# A nanobody against a Vibrionaceae response regulator

An isoleucine on a helix of the target, a response regulator from Vibrionaceae, offered a greasy side chain to the starting design, a 118-residue nanobody. All structures and binding outcomes described here came from computer prediction rather than experiment.

Target sequence, possibly one domain of the protein: MVGPAILVIDDIKINRMIINQMLKKLHLSANFQKNGIEAIKAVKNRQYDLIFMDCRMPKMDGFRATCHIRKQGCKVPIIALTACSTSEEYKRCIRSGMDDVLVKPYTVDNLENMINKWS

Starting nanobody: QVKLEESGGGLVQAGGSLRLSCAASGRTSSIYIMGWFRQTPGKERELVAAIFLITGITHYADSVKGRFTISRDNAKSTVYLQMNSLKPEDTAVYYCAAGTGGYGKTYWGPGTQVTVSS

Folding the sequences together gives this model.
């Protein structure tokens, strides 16, 4: 049985490997990109069911990348990954076109719940 | 800039223990996560353990859970990996890594060899 097509964008290798190991525990996999520019390209080249987007990255951050993806007409759920849980950060995520927020650090259960909610 | 320096590697018999240390210097206030990777020849580096420095929340690879413990000393800008019940499969070069916040990047140490003999 094939699971959802998941894309994860995070500029820090430790974070990408944490989520990769969590996904393996859930019998899922994902494609990974390191910045917003690569994220935009990945979305153009393949249809995804769910995107996890780190907010703050070099070259192009997640807020700007999300705006570009939405301007292309893509409606795929985008879940913000953020270290900051303030209401201001949440509002910025939503204004950029993200659908929900997952605060770092998160657990396997937090990740599974988010995947179930949006896929 | 962030510089990482590992210590504590070496040769140990199966079932034994080692403690690795990683001291961070430079702009350490920007580091929010540190961890340990390991690599055997011909394979990619795999994440062993990570710790979020502010909260102390940890993550472990399944292969080491229950045997390895990552910890931190924020005053010394240092993280530790206590490796117990070592197996020959744990033989690898162990690398410390640090992730900086905002528009940062991943920094790596030079690595330290751990060899577990049967």
């Amino acid at each position: 049985m094939v699971g959802p097509a998941i894309l994860v964008i995070d500029d820090i290798k430790i974070n990408r490997m944490i989520i990769n190991q969590m996904l393996k525990k859930l019998h899922l996999s994902a494609n990974f990109q390191k910045n917003g520019i690569e994220a935009i390209k990945a979305v153009k080249n393949r249809q995804y069911d769910l995107i996890f987007m780190d907010c703050r990255m070099p070259k192009m951050d997640g807020f700007r990348a999300t705006c570009h993806i939405r301007k292309q007409g893509c409606k795929v759920p985008i879940i913000a990954l953020t270290a900051c849980s303030t209401s201001e950060e949440y509002k910025r995520c939503i204004r950029s076109g993200m659908d929900d927020v997952l605060v770092k650090p998160y657990t396997v259960d937090n990740l599974e719940n988010m995947i179930n909610k949006w896929s | 800039q962030v510089k990482l320096e590992e210590s504590g590697g070496g040769l140990v018999q199966a079932g034994g223990s080692l403690r690795l240390s990683c001291a961070a210097s430079g702009r350490t206030s920007s580091i929010y996560i540190m961890g340990w990777f390991r690599q055997t020849p011909g394979k990619e580096r795999e994440l062993v353990a990570a710790i979020f420095l502010i909260t102390g929340i940890t993550h472990y690879a399944d292969s080491v859970k229950g045997r390895f413990t990552i910890s931190r000393d924020n005053a010394k800008s240092t993280v530790y990996l206590q490796m117990n019940s070592l197996k020959p499969e744990d033989t690898a070069v162990y690398y410390c890594a640090a992730g900086t916040g905002g528009y940062g990047k991943t920094y790596w140490g030079p690595g330290t060899q751990v060899t577990v003999s049967s």

Numbering runs sequentially along each chain, without an antibody scheme, and every mutation was in the binder. That isoleucine, the target's Ile14, met the binder's Ile33, Phe37 and Ala97. The target's Lys13, Asn15, Met17, Ile18, Gln21 and Lys25 extended the helical surface, with the loop residues Pro58 and Pro105 at its edges.

## 1. I33V and I57S

The binder's Ile33, in CDR1, lay against the target's Ile14, and Ile57, in CDR2, against the target's Pro105. Replacing them with valine and serine was predicted to leave binding about the same, so the starting design stayed. Both smaller residues kept their partners. Valine branches at the beta carbon like isoleucine, which may have preserved the fit.

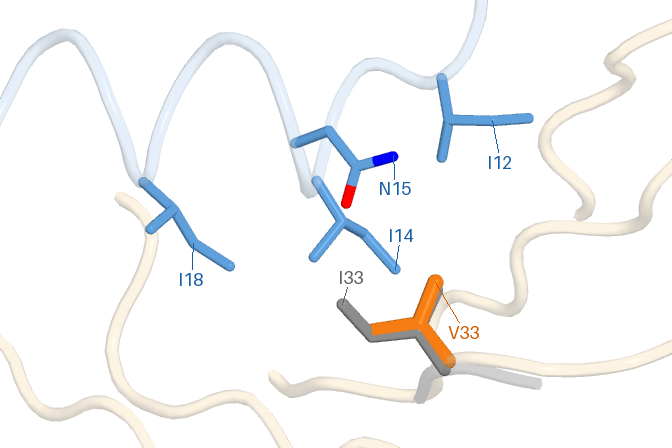
I33V near the target's Ile14 and Ile18, with the old side chain gray, the new one orange and target residues blue. The close-ups each come from a single predicted structure, whose polar contacts are dashed; the description keeps to bonds found in a majority of the models.

## 2. F52L

Phe52, in CDR2, rested on the target's Ile18 and Pro105. Leucine here was expected to reduce affinity sharply, and was dropped. No reliable binding arrangement emerged. Leucine is also hydrophobic, but it lacks the reach and flat face of an aromatic ring, which often stacks well on proline.

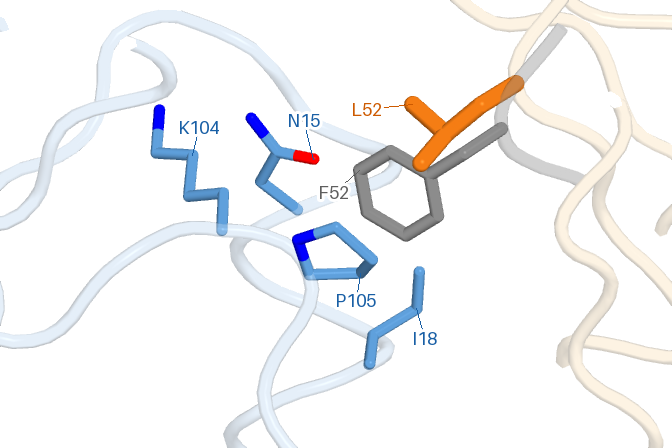
F52L beside the target's Ile18 and Pro105.

## 3. G35S and H59S

Gly35, in CDR1, grazed the target's Ile14, while His59, in CDR2, touched the target's Ile18 and hydrogen-bonded to Gln21. The double serine variant was predicted to weaken binding greatly and was set aside. Its placement on the target was uncertain. Crowding at 35 or loss of the histidine's contacts could each have been responsible.

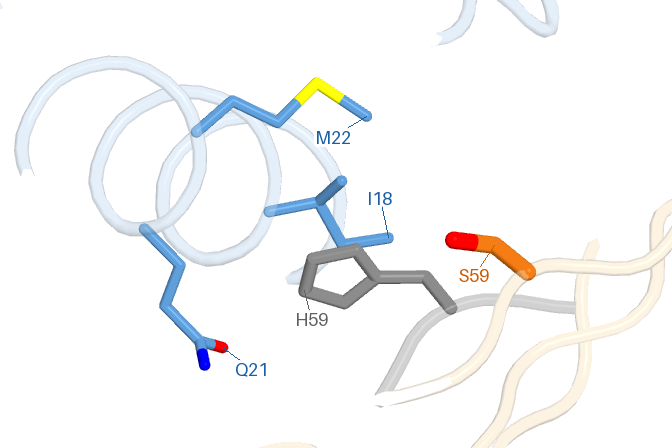
H59S near the target's Ile18, Gln21 and Met22.

## 4. G99L

Gly99, in CDR3, lightly brushed the target's Ile12 and Ile14. With leucine in its place, predicted binding weakened severely, and the starting design was retained. The complex could not be modelled with confidence. Despite the hydrophobic neighbors, there may have been no room for a large side chain, or the loop may have needed glycine's flexibility.

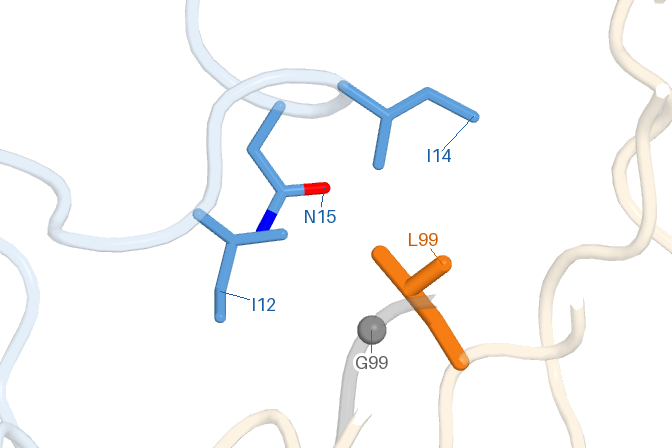
G99L beside the target's Ile12, Ile14 and Asn15.

## 5. I33L and G104P

Ile33 contacted the target's Ile14, and Gly104, in CDR3, skimmed the target's Asp11, Ile12 and Pro58. Changing them to leucine and proline was expected to reduce affinity substantially, so neither was kept. No dependable complex was obtained. Leucine moves the side chain's branch point, while proline stiffens the backbone and removes its amide hydrogen, so either could have disturbed the fit.

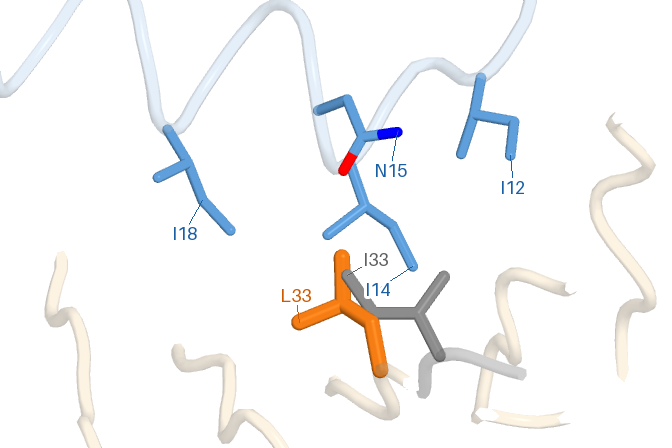
I33L near the target's Ile12, Ile14 and Ile18.

## 6. A50S and G102S

Ala50, in CDR2, made faint contact with the target's Ile14 and Ile18, as did Gly102, in CDR3, with the target's Arg56 and Met57. Serine at both positions was predicted to weaken binding markedly, and the variant was discarded.

Ser50 still grazed both isoleucines, Ser102 brushed only Arg56, and the binder's Asp62 no longer packed against the target's Lys25. A hydroxyl may be unwelcome beside hydrophobic residues, but these small changes did not clearly explain so large a loss.

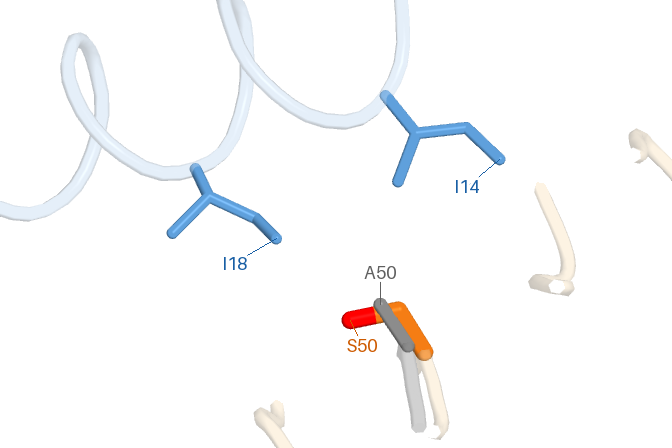
A50S facing the target's Ile14 and Ile18.

## 7. G101E and Y103S

In CDR3, Gly101 had no consistent target contact, and Tyr103 leaned on the target's Met57 and Pro58. Glutamate and serine at these positions were together expected to enhance affinity. This variant became the best design so far, and both mutations were carried forward.

Glu101 found no stable partner, and Ser103 only grazed Pro58, so their contacts did not account for the gain. Removing the bulky ring may have let the loop settle differently, but neither mutation was tried alone.

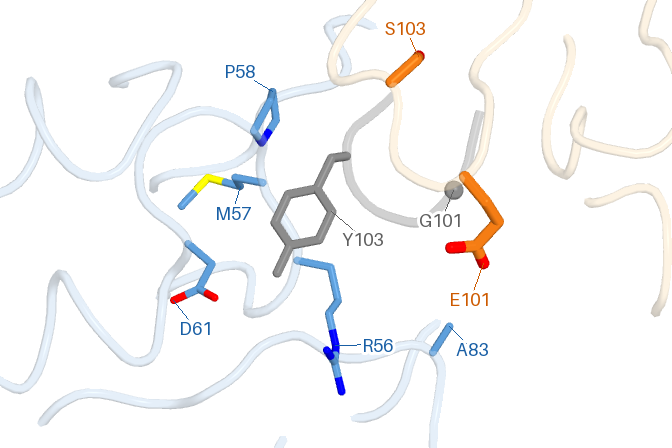
Y103S and G101E near the target's Arg56, Met57 and Pro58.

## 8. G104N and T106Y

In the best design so far, the backbone of Gly104 hydrogen-bonded to the target's Asp11, and Thr106, also in CDR3, bonded to the backbone of the target's Lys13. Asparagine and tyrosine here brought a large predicted weakening of binding and were not adopted.

Asn104 lay against Pro58, while Tyr106 spread over Ile12, Lys13 and Ile14 and hydrogen-bonded to the Ile14 backbone. Both original bonds were gone, suggesting that the broader packing was a poor exchange for them.

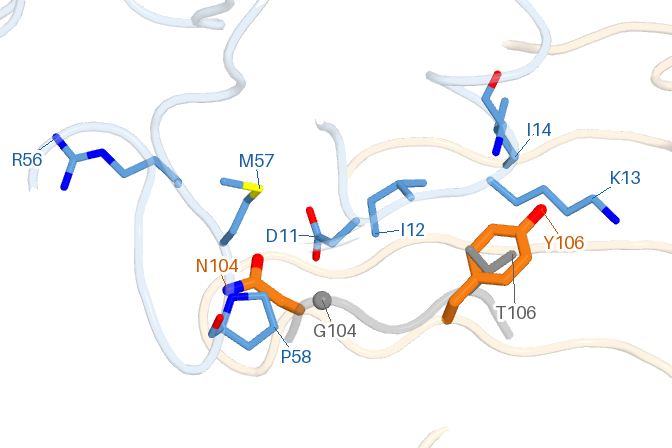
T106Y and G104N by the target's Asp11, Ile12, Lys13, Ile14 and Pro58.

## 9. F52Y

Phe52 still spanned the target's Ile18 and Pro105. Adding a hydroxyl to its ring was predicted to strengthen binding, and the variant took over as the best design so far.

Tyr52 kept Pro105 but let go of Ile18, while the binder's Thr106 gained packing against the target's Lys13. Unlike leucine, tyrosine retained an aromatic face for the proline. Its hydroxyl may have suited the nearby Asn15 of the target, although no steady hydrogen bond appeared in this variant.

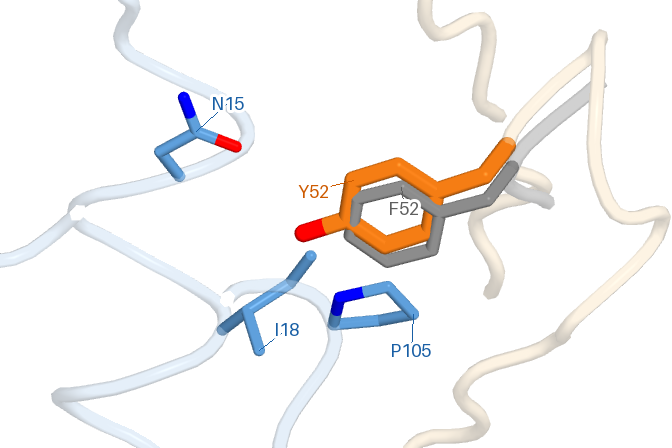
F52Y among the target's Asn15, Ile18 and Pro105.

## 10. I54G and I57S

In CDR2, Ile54 had no lasting target contact, and Ile57 touched the target's Pro105. Shrinking them to glycine and serine left expected affinity essentially unchanged, and neither was carried forward.

Gly54 stayed clear of the target and Ser57 still met Pro105. The binder's Tyr52 gained a hydrogen bond to the target's Asn15, while Thr106 lost its packing on the target's Lys13, changes that may have offset each other.

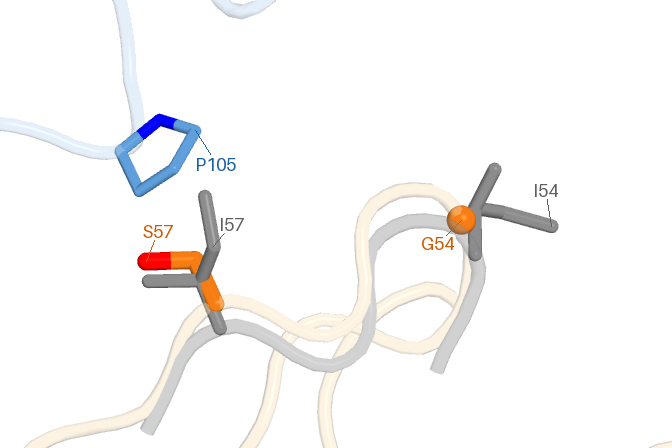
I57S and I54G, with the target's Pro105.

## 11. S29F and I54G

Neither Ser29, in CDR1, nor Ile54 regularly touched the target. Swapping them for phenylalanine and glycine made no appreciable difference to predicted binding, so the best design so far stood. Neither new residue engaged the target, probably explaining why such large size changes mattered little.

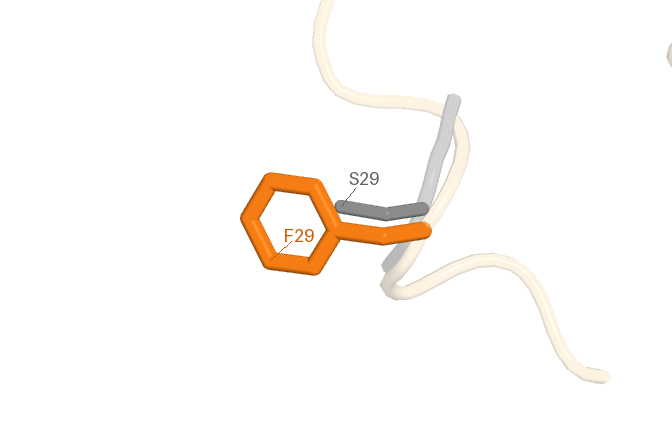
S29F, with no target residue close enough to be drawn.

## 12. I57N and H59S

Ile57 sat against the target's Pro105, and His59 bridged the target's Ile18 and Gln21. The variant with asparagine and serine was expected to reduce affinity heavily and was abandoned.

Asn57 kept Pro105, but Ser59 only brushed Ile18 and made no bond to Gln21. The binder's Tyr52 gained a hydrogen bond to the target's Asn15, and its Lys65 moved away from the target's like-charged Lys25, yet these did not compensate. H59S was the likelier cause, given variant 3, though it was never isolated.

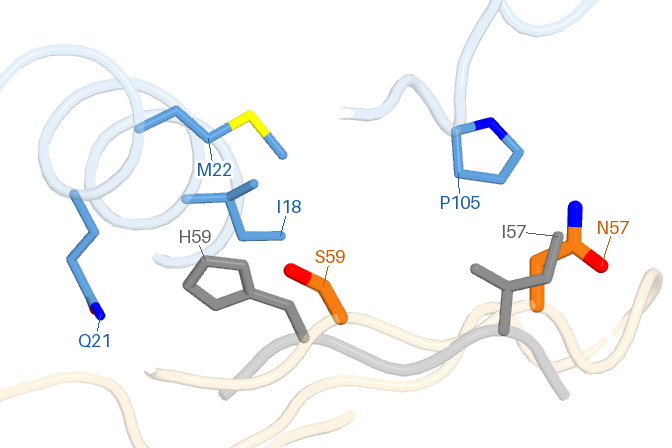
H59S and I57N near the target's Ile18, Gln21 and Pro105.

## 13. I57S

Ile57, a neighbor of the target's Pro105, was now changed to serine alone. Predicted binding held roughly level, and isoleucine stayed. Ser57 maintained the contact, suggesting that it did not depend on a large hydrophobic side chain.

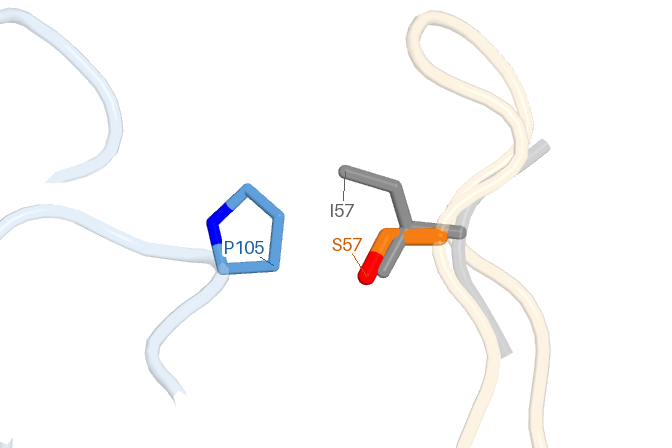
I57S beside the target's Pro105.

## 14. G99R

Gly99, which just reached the target's Ile12 and Ile14, became arginine. This was predicted to weaken binding drastically, and glycine was retained. No trustworthy arrangement was found. Since hydrophobic leucine and charged arginine fared alike, limited space or backbone freedom seemed more important than polarity.

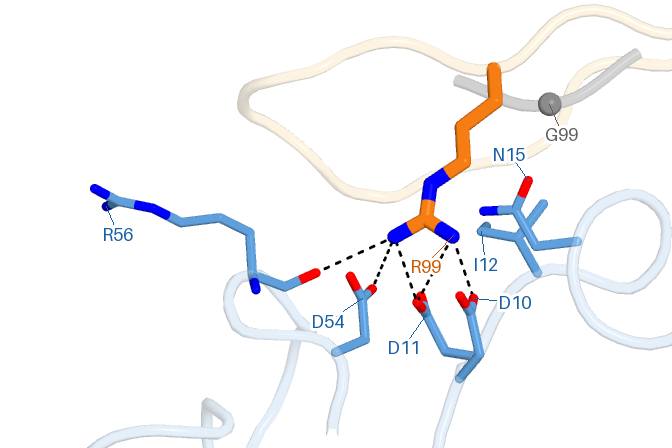
G99R near the target's Asp10, Asp11, Ile12 and Asp54.

## 15. Y52G

Tyr52 rested its ring on the target's Pro105. Removing the side chain was expected to reduce affinity by a wide margin, so tyrosine remained.

Gly52 made no consistent contact, the binder shifted, and its Thr106 and framework Trp108 both lost their packing on the target's Lys13. The ring therefore appeared to help position the whole nanobody.

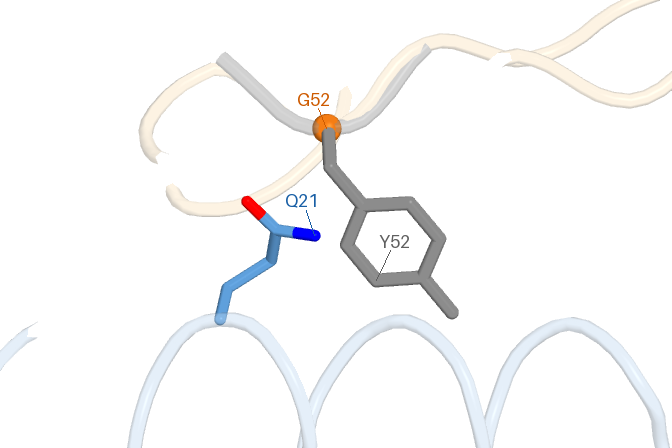
Y52G with the target's Gln21, showing the old binder laid onto the new pose.

## 16. I31L

Ile31, in CDR1, had no regular partner on the target. Leucine was expected to give similar affinity and was not taken up. It also stayed out of contact. The binder's Thr106 lost its packing on the target's Lys13, suggesting that this contact alone contributed little.

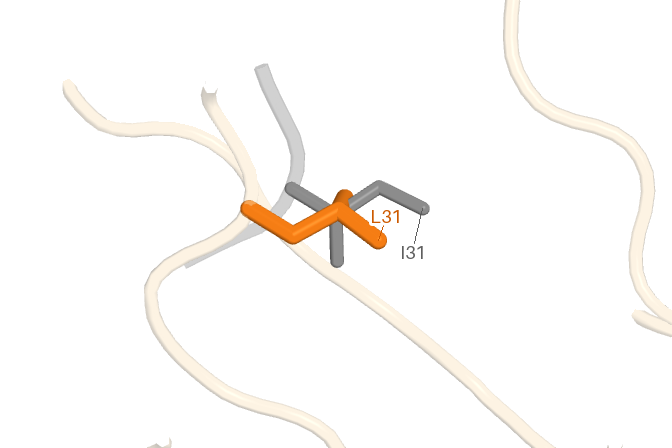
I31L, with no target residue near enough to be shown.

## 17. S29F

Ser29, which lay away from the interface, was replaced by phenylalanine alone. Binding was predicted to be much as before, and serine was kept. The ring found no partner, so its extra hydrophobic surface presumably went unused.

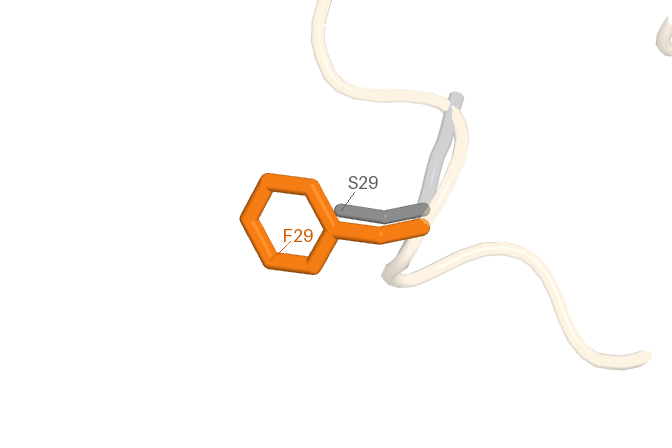
S29F, with no target residue within drawing range.

## 18. I33M and T106S

Ile33 pressed on the target's Ile14, while Thr106 packed against the target's Lys13 and hydrogen-bonded to its backbone. Methionine and serine together were predicted to weaken binding considerably, and were not retained.

The binder could not be placed reliably. Both mutations removed a beta branch, which restricts side-chain motion, so either might have loosened the fit, even though serine kept a hydroxyl.

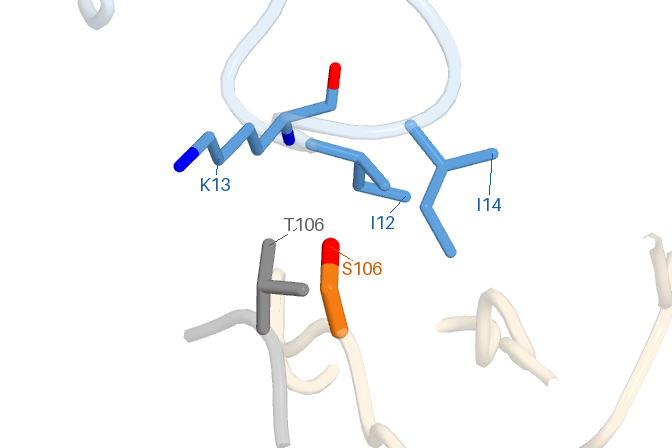
T106S beside the target's Ile12, Lys13 and Ile14.

## 19. I31L and I57S

This variant put leucine in place of Ile31, which lacked a target contact, and serine in place of Ile57, which touched the target's Pro105. Expected affinity scarcely moved, and the best design so far remained. Leu31 stayed clear and Ser57 kept Pro105, matching their separate behavior.

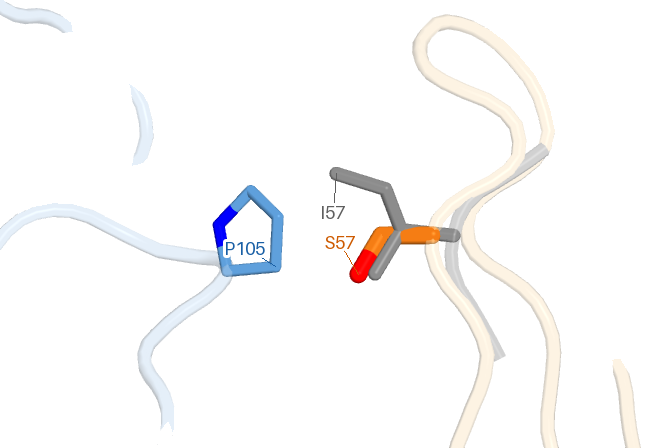
I57S next to the target's Pro105.

## The final design and what the target wants

The best design overall was variant 9, carrying F52Y, G101E and Y103S. Its interface was modelled confidently, and it was predicted to bind far more strongly than the start.

Final sequence: QVKLEESGGGLVQAGGSLRLSCAASGRTSSIYIMGWFRQTPGKERELVAAIYLITGITHYADSVKGRFTISRDNAKSTVYLQMNSLKPEDTAVYYCAAGTEGSGKTYWGPGTQVTVSS

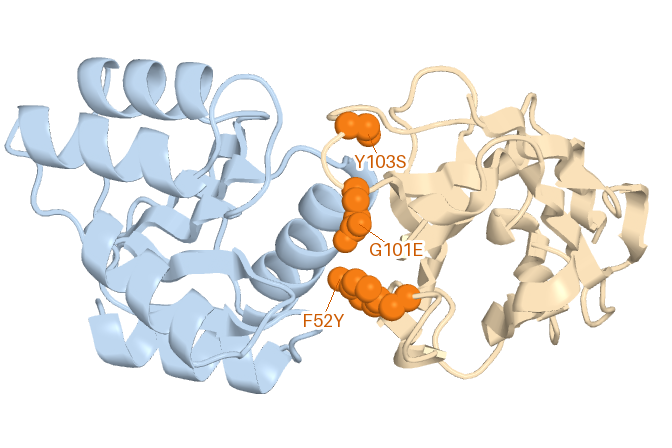
The final complex, with the target pale blue, the binder pale orange and side chains that differ from the start as orange spheres.

The predictions favored hydrophobic cover for the target's Ile14, Met17 and Ile18, supplied by the binder's Ile33, Phe37, Leu47 and Ala97. Position 33 appeared to suit beta-branched isoleucine or valine. Facing the target's Pro105, position 52 called for an aromatic ring, preferably tyrosine.

Polar contacts surrounded this core. The predictions supported keeping His59 for the target's Gln21, Gly104 for Asp11 and Thr106 for the Lys13 backbone, although these binder residues were only mutated in pairs. The binder's Tyr32 bonded to the target's Asn15, Trp108 lay against Lys13, and Asp62 formed a salt bridge with Lys25, but none was varied.

In CDR3, the predictions favored Glu101 with Ser103 and argued against replacing Gly99 with anything bulky. They also discouraged the serine pair at 50 and 102, and shrinking the ring at 52. The substitutions tried at 29, 31 and 54, like serine at 57, offered neither a predicted gain nor a cost.